# A nanobody against 5-carboxymethyl-2-hydroxymuconate isomerase

The target is 5-carboxymethyl-2-hydroxymuconate isomerase, a bacterial enzyme of aromatic compound breakdown. Its site lies mainly on two helical stretches, where charged side chains mix with small alanine, glycine, serine and threonine residues.

Target sequence: MPHLSLEYSANLRGKVDFTELCLKLRDAVLGTGLFEIGAIRVRAFEASAWAVADALPENGFVDMSFRIGKGRSQEEKKRAGEAIFSTATNAMSRLLETQNFALSLEIREIESTLSWKKNAMHDRLRKQ

Starting nanobody: QVQLVESGGGLVQSGDSLRLSCTASGRISDLLFVGWYRQAPGKRRELVADIFDSGRLIYADSVKGRFTISRDNTKDTVYLQMNSLKPEDTAVYYCNAFSLPGPTNYWGKGTQVTVSS

Co-folded model of the target and the binder:
Amino acid sequence: MPHLSLEYSANLRGKVDFTELCLKLRDAVLGTGLFEIGAIRVRAFEASAWAVADALPENGFVDMSFRIGKGRSQEEKKRAGEAIFSTATNAMSRLLETQNFALSLEIREIESTLSWKKNAMHDRLRKQ
Amino acid sequence: QVQLVESGGGLVQSGDSLRLSCTASGRISDLLFVGWYRQAPGKRRELVADIFDSGRLIYADSVKGRFTISRDNTKDTVYLQMNSLKPEDTAVYYCNAFSLPGPTNYWGKGTQVTVSS
């Protein structure tokens, strides 16, 4: 951790470059100064079926879930949340100007005794 | 590359005010956020206040209502106005910022604030 997952409705294909968005979000997470670069993961999952609000076919969503380890203050978690959410809102500003789009972010902490990790990128990046 | 230089620290009495400044060598309008951390001896550093490029502000609960963060883009400077200072505000205060693209996190060298009772 930190792991940022995006779930999005398939009707956003061609409206959002999700690969580019993931790169921008990874940069935002790094920029918080709270997380080591080798631990950062950002990924997007497409929902092939969805029903949003009043179920109009033009309604779409991007839901973000950010999983982190414990040890950061509430203010530090708010910094991370603001950085991620600001980056997402800037990248999807045209969608947010419509009346058919919902964007959300939540942060969850994982108990350290219930986390198992092997990450070879740490060794490589720390030697740089 | 951006350098951050803090100033305005010092020794004051409880109840006094101080204004800290953080001046960037580059344009602060290009930074996603600029903020202040503090670290007291033997304690973990803590985030005190942030200002984002959007204008959104974050404050630690311990300083809400007493501290105000602001910025002046024409001087590439972020300010922390610290009112009603308490001995527990004693710490080294660090300016911290982040830039995009090519993500880089910047830290100042810190400025000491000491509040005597």
């Amino acid at each position: 951790m930190p792991h940022l997952s995006l779930e999005y409705s398939a009707n956003l294909r061609g409206k959002v470059d999700f690969t580019e968005l993931c790169l921008k979000l990874r940069d935002a997470v790094l920029g918080t100064g709270l997380f080591e670069i080798g631990a950062i993961r950002v990924r997007a999952f497409e929902a092939s079926a969805w029903a949003v609000a009043d179920a109009l076919p033009e309604n779409g969503f991007v839901d973000m879930s950010f999983r982190i380890g414990k040890g950061r203050s509430q203010e530090e978690k708010k910094r991370a949340g603001e950085a991620i959410f600001s980056t997402a809102t800037n990248a999807m500003s045209r969608l947010l100007e419509t009346q058919n789009f919902a964007l959300s972010l939540e942060i969850r902490e994982i108990e350290s005794t219930l986390s198992w990790k092997k990450n070879a990128m740490h060794d490589r990046l720390r030697k740089q | 590359q951006v350098q951050l230089v803090e100033s305005g620290g010092g020794l004051v009495q409880s109840g006094d005010s101080l204004r800290l400044s953080c001046t960037a060598s580059g344009r602060i309008s290009d930074l996603l956020f600029v903020g202040w951390y503090r670290q007291a001896p033997g304690k973990r550093r803590e985030l005190v206040a942030d200002i984002f490029d959007s204008g959104r502000l974050i404050y630690a609960d311990s300083v809400k209502g007493r501290f105000t963060i602001s910025r002046d883009n024409t001087k590439d400077t972020v300010y922390l106005q610290m009112n009603s200072l308490k001995p527990e505000d004693t710490a080294v205060y660090y300016c911290n910022a982040f830039s995009l693209p090519g993500p880089t996190n910047y830290w100042g060298k810190g400025t000491q604030v000491t509040v005597s009772s």

Numbering is sequential along each chain and follows no antibody scheme. All structures here are computer models, and every effect on binding is predicted from them rather than measured. Each design is made from, and compared with, the baseline: the best nanobody up to that point.

## The CDR residues around target Gly31 and Arg79

Design 1, p.Phe33Pro + p.Phe98Met, is predicted to weaken binding. In the baseline, binder Phe33 rests on target Gly31, Thr32 and Arg79, and binder Phe98 on target Ala28 and Gly31. The variant has no reliable placement on the target. Glycine leaves room for a flat ring to lie against the helix, so losing both rings is a plausible cause.

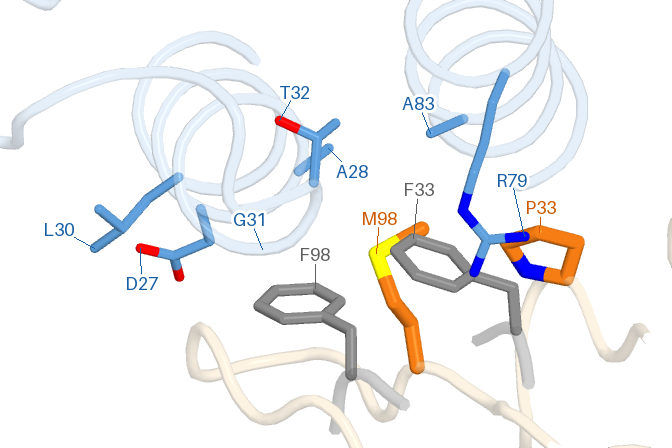
The p.Phe33Pro and p.Phe98Met sites near target Ala28, Gly31, Thr32 and Arg79, with old side chains gray, new ones orange and target residues blue. In every panel, a dashed line is a polar contact in that particular model; the text follows the consensus of the predictions, so the two can differ.

Design 2, p.Phe33Tyr + p.Asn96Glu + p.Pro103Asn, is computed to be unfavorable. Originally, binder Asn96 hydrogen-bonds to target Arg79, and binder Pro103 touches target Asp27 and Leu30. Tyrosine keeps the ring at 33 and glutamate could in principle pair with the arginine, yet the modelled complex is uncertain, and no one mutation can be blamed.

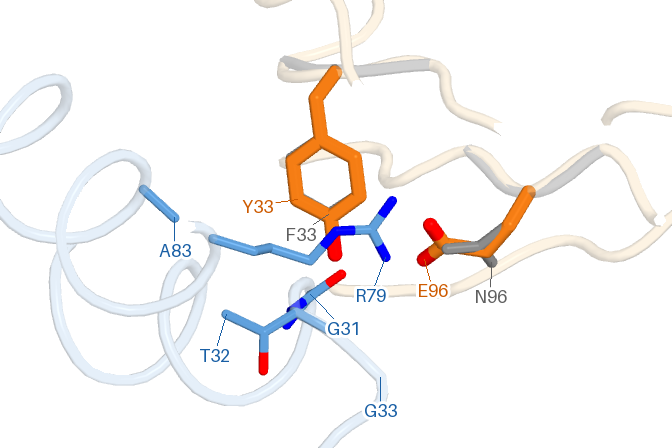
The p.Phe33Tyr and p.Asn96Glu side chains, laid onto the baseline pose near target Gly31, Thr32 and Arg79.

With p.Asp50Trp + p.Phe52Trp, design 3 is predicted to bind more weakly. Binder Asp50 normally forms a salt bridge with target Arg79, while binder Phe52 covers target Arg79, Glu82 and Ala83. Two tryptophans remove the charge and add considerable bulk, which may be why no dependable pose emerges.

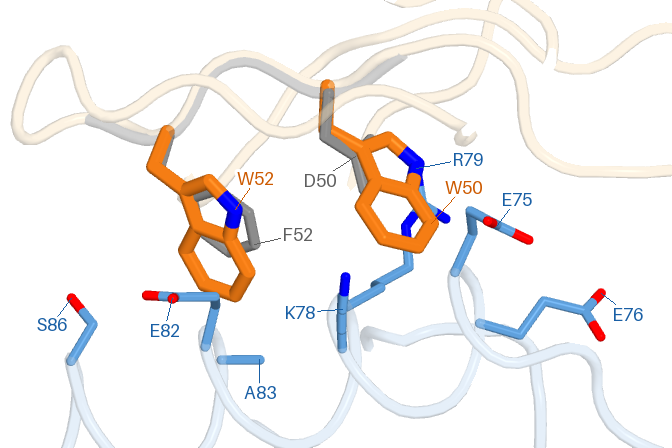
The p.Asp50Trp and p.Phe52Trp side chains, superimposed on the baseline pose beside target Arg79, Glu82 and Ala83.

Design 4 combines p.Phe33Tyr + p.Phe52Asn and is computed to be unfavorable. Both original phenylalanines lie against target Arg79. One gains a hydroxyl and the other becomes a small amide, perhaps a poorer match for the arginine's hydrocarbon stem. The new contacts are too uncertain to read.

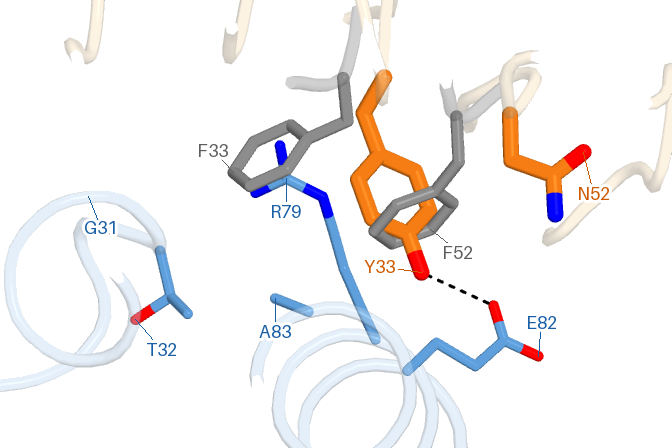
The p.Phe33Tyr and p.Phe52Asn sites with target Thr32, Arg79, Glu82 and Ala83.

Weaker binding is predicted for design 5, p.Phe33Pro + p.Phe52Leu + p.Asp53Glu. It removes both of those rings and lengthens binder Asp53, which only grazes target Ser86 and Asn90 in the baseline. The variant finds no convincing position, so whether leucine alone could serve at 52 stays open.

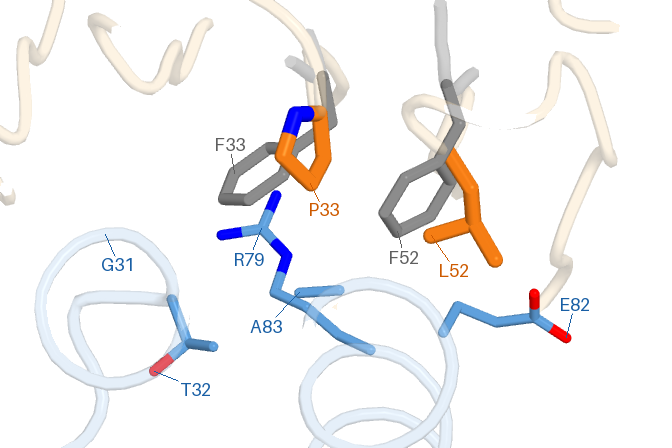
The p.Phe33Pro and p.Phe52Leu side chains, placed on the baseline pose near target Gly31, Arg79 and Ala83.

Design 6, p.Asp50Pro, is predicted to weaken binding. Proline cannot reproduce the salt bridge to target Arg79, and the pose becomes unreliable. This lone mutation supports a role for the acid, although proline may also distort the binder's strand. The starting nanobody remains the baseline.

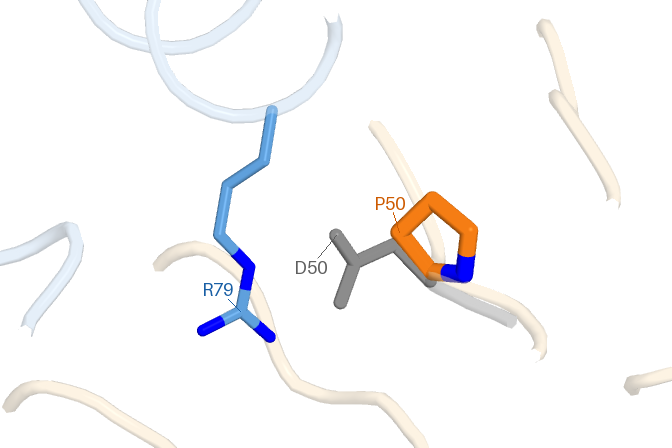
The p.Asp50Pro mutation, laid onto the baseline pose opposite target Arg79.

## The flanks near target Lys78 and Asp27

Design 7, p.Ile58Val + p.Pro103Val, is predicted to strengthen binding greatly. Binder Ile58 lies on target Lys78, Arg79 and Glu82, whereas the shorter valine meets Glu75 and Lys78. Binder Val103 keeps proline's contact with target Asp27 but leaves Leu30. Elsewhere, binder Leu100 gains target Ala28, and the binder acid close to target Glu75 switches from Asp61 to Glu46.

The nanobody may be settling into a better fit, but these shifts do not clearly explain so large a gain or assign it to either mutation. Both valines enter the baseline.

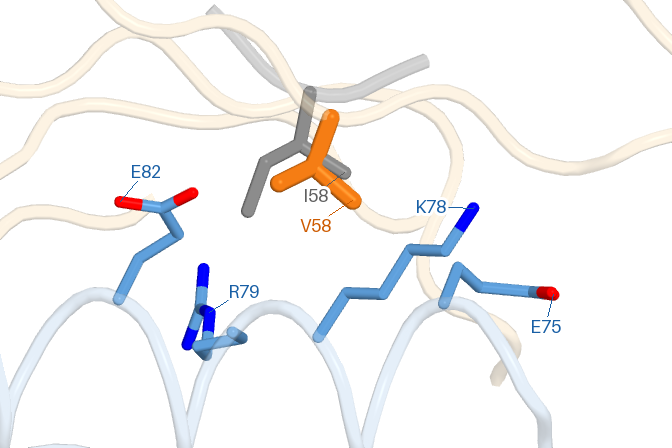
The p.Ile58Val site with target Glu75, Lys78, Arg79 and Glu82.

Design 8, p.Phe98Leu + p.Val103His, is computed to be strongly unfavorable. Binder Leu98 still touches target Gly31, and binder His103 keeps target Asp27 while adding Ala28 and a hydrogen bond to Thr87. However, binder Phe33 loses target Gly31, binder Phe52 loses target Ala83, and the acid near target Glu75 reverts to binder Asp61. The new contacts apparently fail to make up for looser central packing.

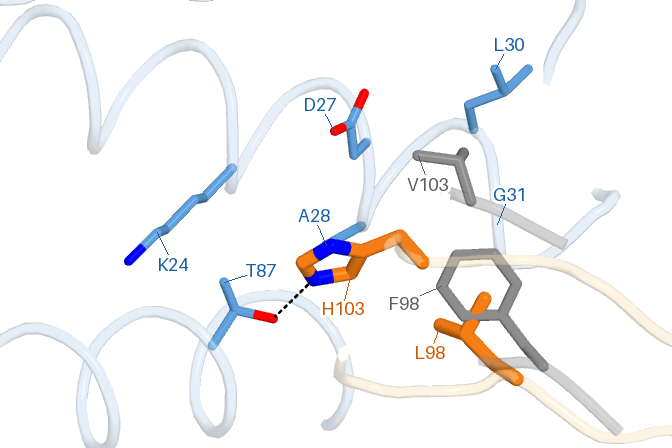
The p.Phe98Leu and p.Val103His sites facing target Asp27, Ala28, Gly31 and Thr87.

## Around target Ala83, Ser86 and Thr87

For design 9, p.Leu32Phe + p.Asn96Asp + p.Asn105Ser, the prediction is much weaker binding. In the baseline, binder Leu32 sits against target Ala83, and binder Asn96 and Asn105 hydrogen-bond to target Arg79 and the Gly31 backbone, respectively. No trustworthy pose remains. Crowding or disturbed hydrogen bonds could be responsible, and neither design with an acid at 96 has helped.

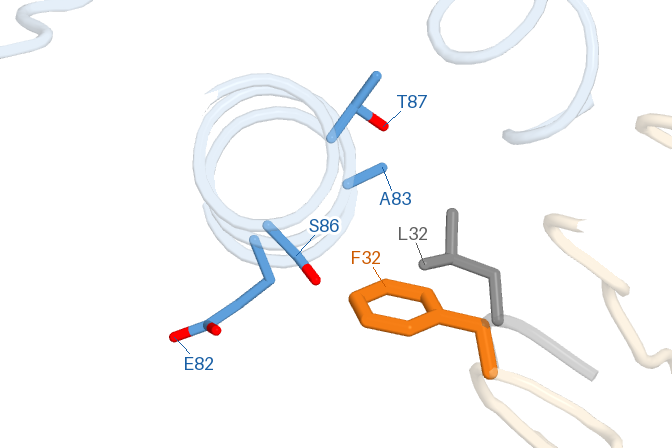
The p.Leu32Phe site beside target Glu82, Ala83, Ser86 and Thr87.

Design 10, p.Ser54Thr, is computed to be favorable. Binder Ser54 has no persistent contact, while threonine packs against target Ser86. Its extra methyl group probably fills a little space at the edge of the site while the hydroxyl is retained. Thr54 joins the baseline.

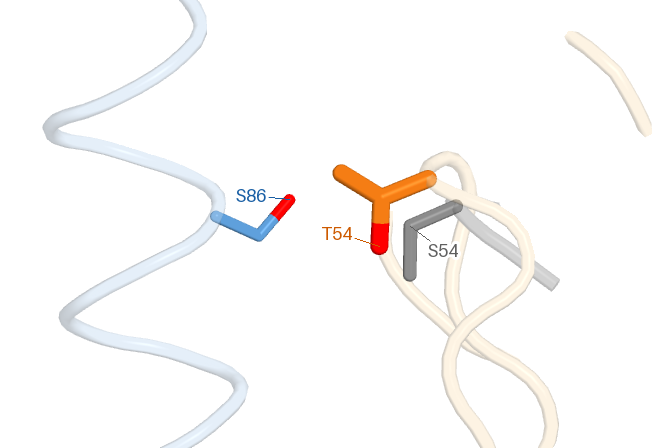
The p.Ser54Thr mutation next to target Ser86.

Design 11, p.Leu100Thr, is predicted to weaken binding sharply. Binder Leu100 spans the two helices, touching target Asp27, Ala28 and Thr87, but the shorter, more polar threonine holds no lasting contact. Binder Val103 picks up target Leu30, and binder Tyr37 loses target Arg79. Position 100 seems to need leucine's nonpolar reach.

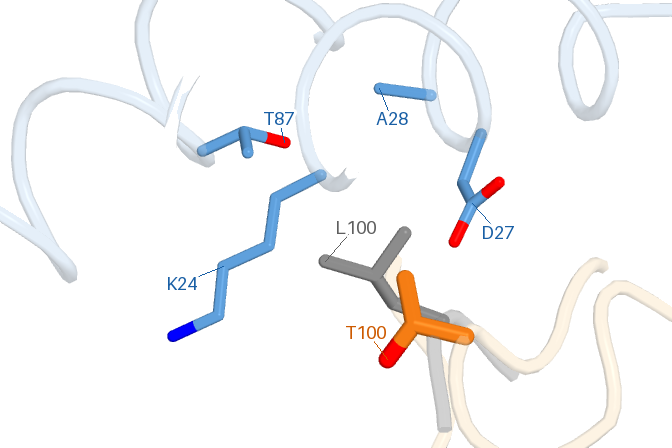
The p.Leu100Thr site with target Lys24, Asp27, Ala28 and Thr87.

## The hydrophobic contacts across both helices

Design 12, p.Val58Arg + p.Phe98Gln, is computed to be highly unfavorable. Binder Val58 contacts target Glu75 and Lys78, so an arginine there could meet repulsion as well as attraction. Glutamine at 98 replaces the ring over target Gly31 with a flexible polar chain. Without a credible pose, these explanations remain tentative.

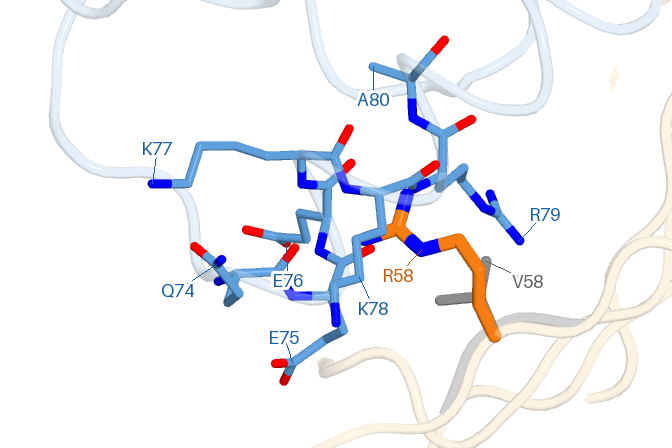
The p.Val58Arg mutation, superimposed on the baseline pose near target Glu75, Lys78 and Arg79.

In design 13, p.Phe52Trp + p.Leu100Ile is predicted to weaken binding substantially. The mutations enlarge the ring over target Arg79, Glu82 and Ala83 and move the branch point of the side chain that reaches target Ala28 and Thr87. Both stay hydrophobic, yet the placement becomes doubtful, suggesting that shape matters at one or both positions.

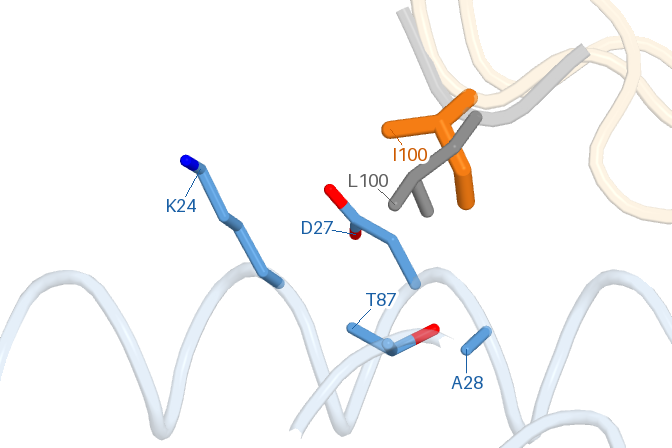
The p.Leu100Ile mutation, laid onto the baseline pose by target Asp27, Ala28 and Thr87.

Design 14, p.Phe33Leu, is computed to be very unfavorable. Binder Phe33 links target Gly31 and Arg79 in this baseline, and with leucine the nanobody cannot be placed reliably. Together with the proline and tyrosine variants, this points to a preference for a flat ring without a hydroxyl, though only leucine is tested alone.

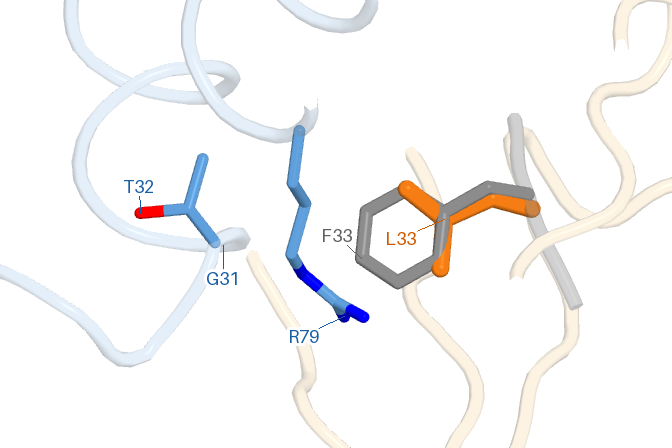
The p.Phe33Leu site with target Gly31, Thr32 and Arg79.

A large loss of binding is predicted for design 15, p.Phe98Ile. The baseline ring lies on target Gly31, and the isoleucine variant has no secure pose. A branched side chain probably covers this flat patch poorly, a reading consistent with the designs carrying methionine, leucine or glutamine here.

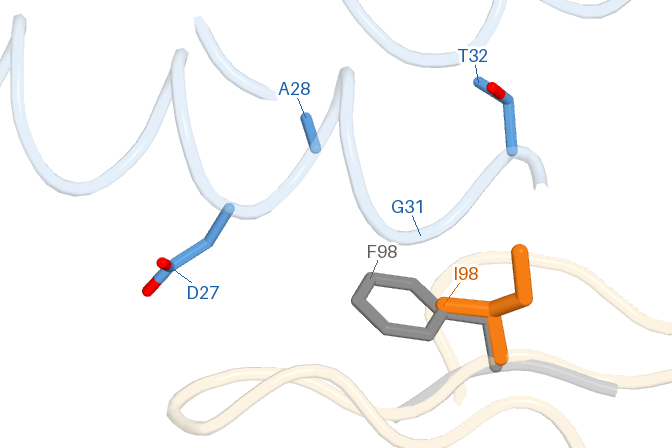
The p.Phe98Ile site near target Asp27, Ala28, Gly31 and Thr32.

## The CDR2 edge and the CDR3 tip

Design 16, p.Arg56Ser + p.Pro101Ala + p.Gly102Leu, is predicted to strengthen binding. Binder Ser56 trades arginine's salt bridge with target Glu82 for a hydrogen bond and still packs against that residue. Binder positions 101 and 102 make no sustained target contact before or after. A compact hydrogen-bond donor may suit this edge, or the CDR3 loop may take a better shape; the contacts cannot distinguish these. All three mutations are carried forward.

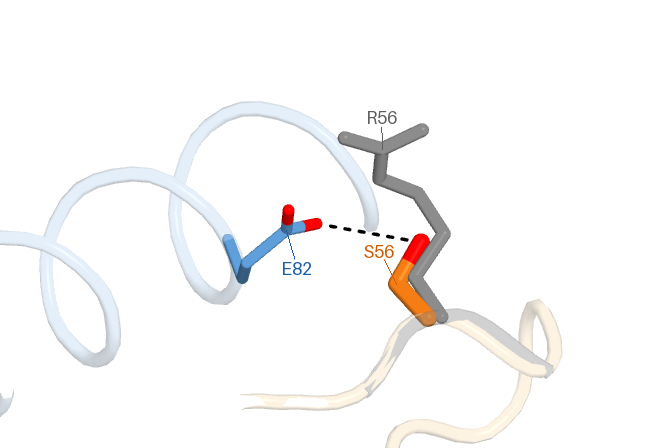
The p.Arg56Ser mutation opposite target Glu82.

Design 17, p.Thr54Ser + p.Val58Ile, is predicted to leave binding about unchanged. Binder Ser54 only brushes target Glu82 and Ser86, giving up threonine's packing, while binder Ile58 keeps target Glu75 and Lys78 and adds Arg79 and Glu82. The two effects may cancel. This cautions against crediting Val58 alone for the gain in design 7. The baseline stays as it is.

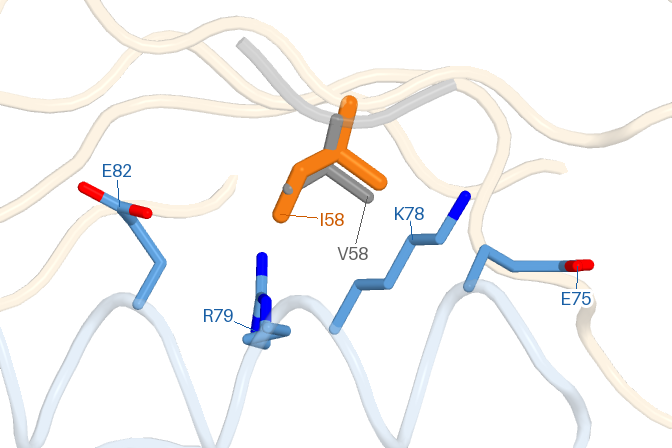
The p.Val58Ile site with target Glu75, Lys78, Arg79 and Glu82.

## What the target wants from a binder

The best nanobody is design 16, which differs from the start by p.Ser54Thr + p.Arg56Ser + p.Ile58Val + p.Pro101Ala + p.Gly102Leu + p.Pro103Val. It has a confidently modelled interface and is predicted to bind far more strongly than the starting nanobody.

Its sequence: QVQLVESGGGLVQSGDSLRLSCTASGRISDLLFVGWYRQAPGKRRELVADIFDTGSLVYADSVKGRFTISRDNTKDTVYLQMNSLKPEDTAVYYCNAFSLALVTNYWGKGTQVTVSS

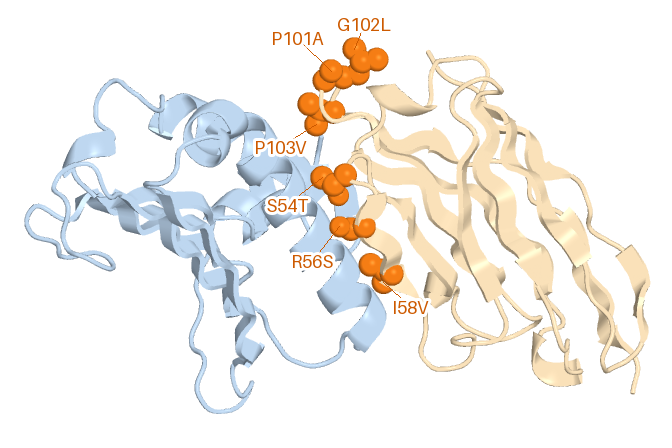
The whole final complex, with the target pale blue, the binder pale orange and side chains that differ from the start as orange spheres.

The predictions favor keeping the center intact. Target Arg79 is surrounded by a salt bridge from binder Asp50, a hydrogen bond from Asn96, and packing from Phe33, Phe52 and framework Tyr37 and Leu47. Target Gly31 takes the flat rings of binder Phe33 and Phe98, plus a backbone hydrogen bond from Asn105. Binder Leu100 supplies the nonpolar reach to target Asp27, Ala28 and Thr87, and binder Leu32 covers target Ala83. The evidence is most direct for binder positions 33, 50, 98 and 100, each of which is mutated alone.

At the edges, the predictions favor modest side chains: threonine at binder position 54 against target Ser86, and valine or isoleucine at 58 against target Lys78. Binder Ser56 at target Glu82 and binder Val103 at target Asp27 also fit, though their benefit is seen only in combinations.

The computed results argue against replacing the central phenylalanines, shortening binder Leu100 to a polar residue or putting proline in place of binder Asp50. Tryptophan at binder position 52 and acids at 96 also warrant caution, since they appear only in combinations predicted to weaken binding.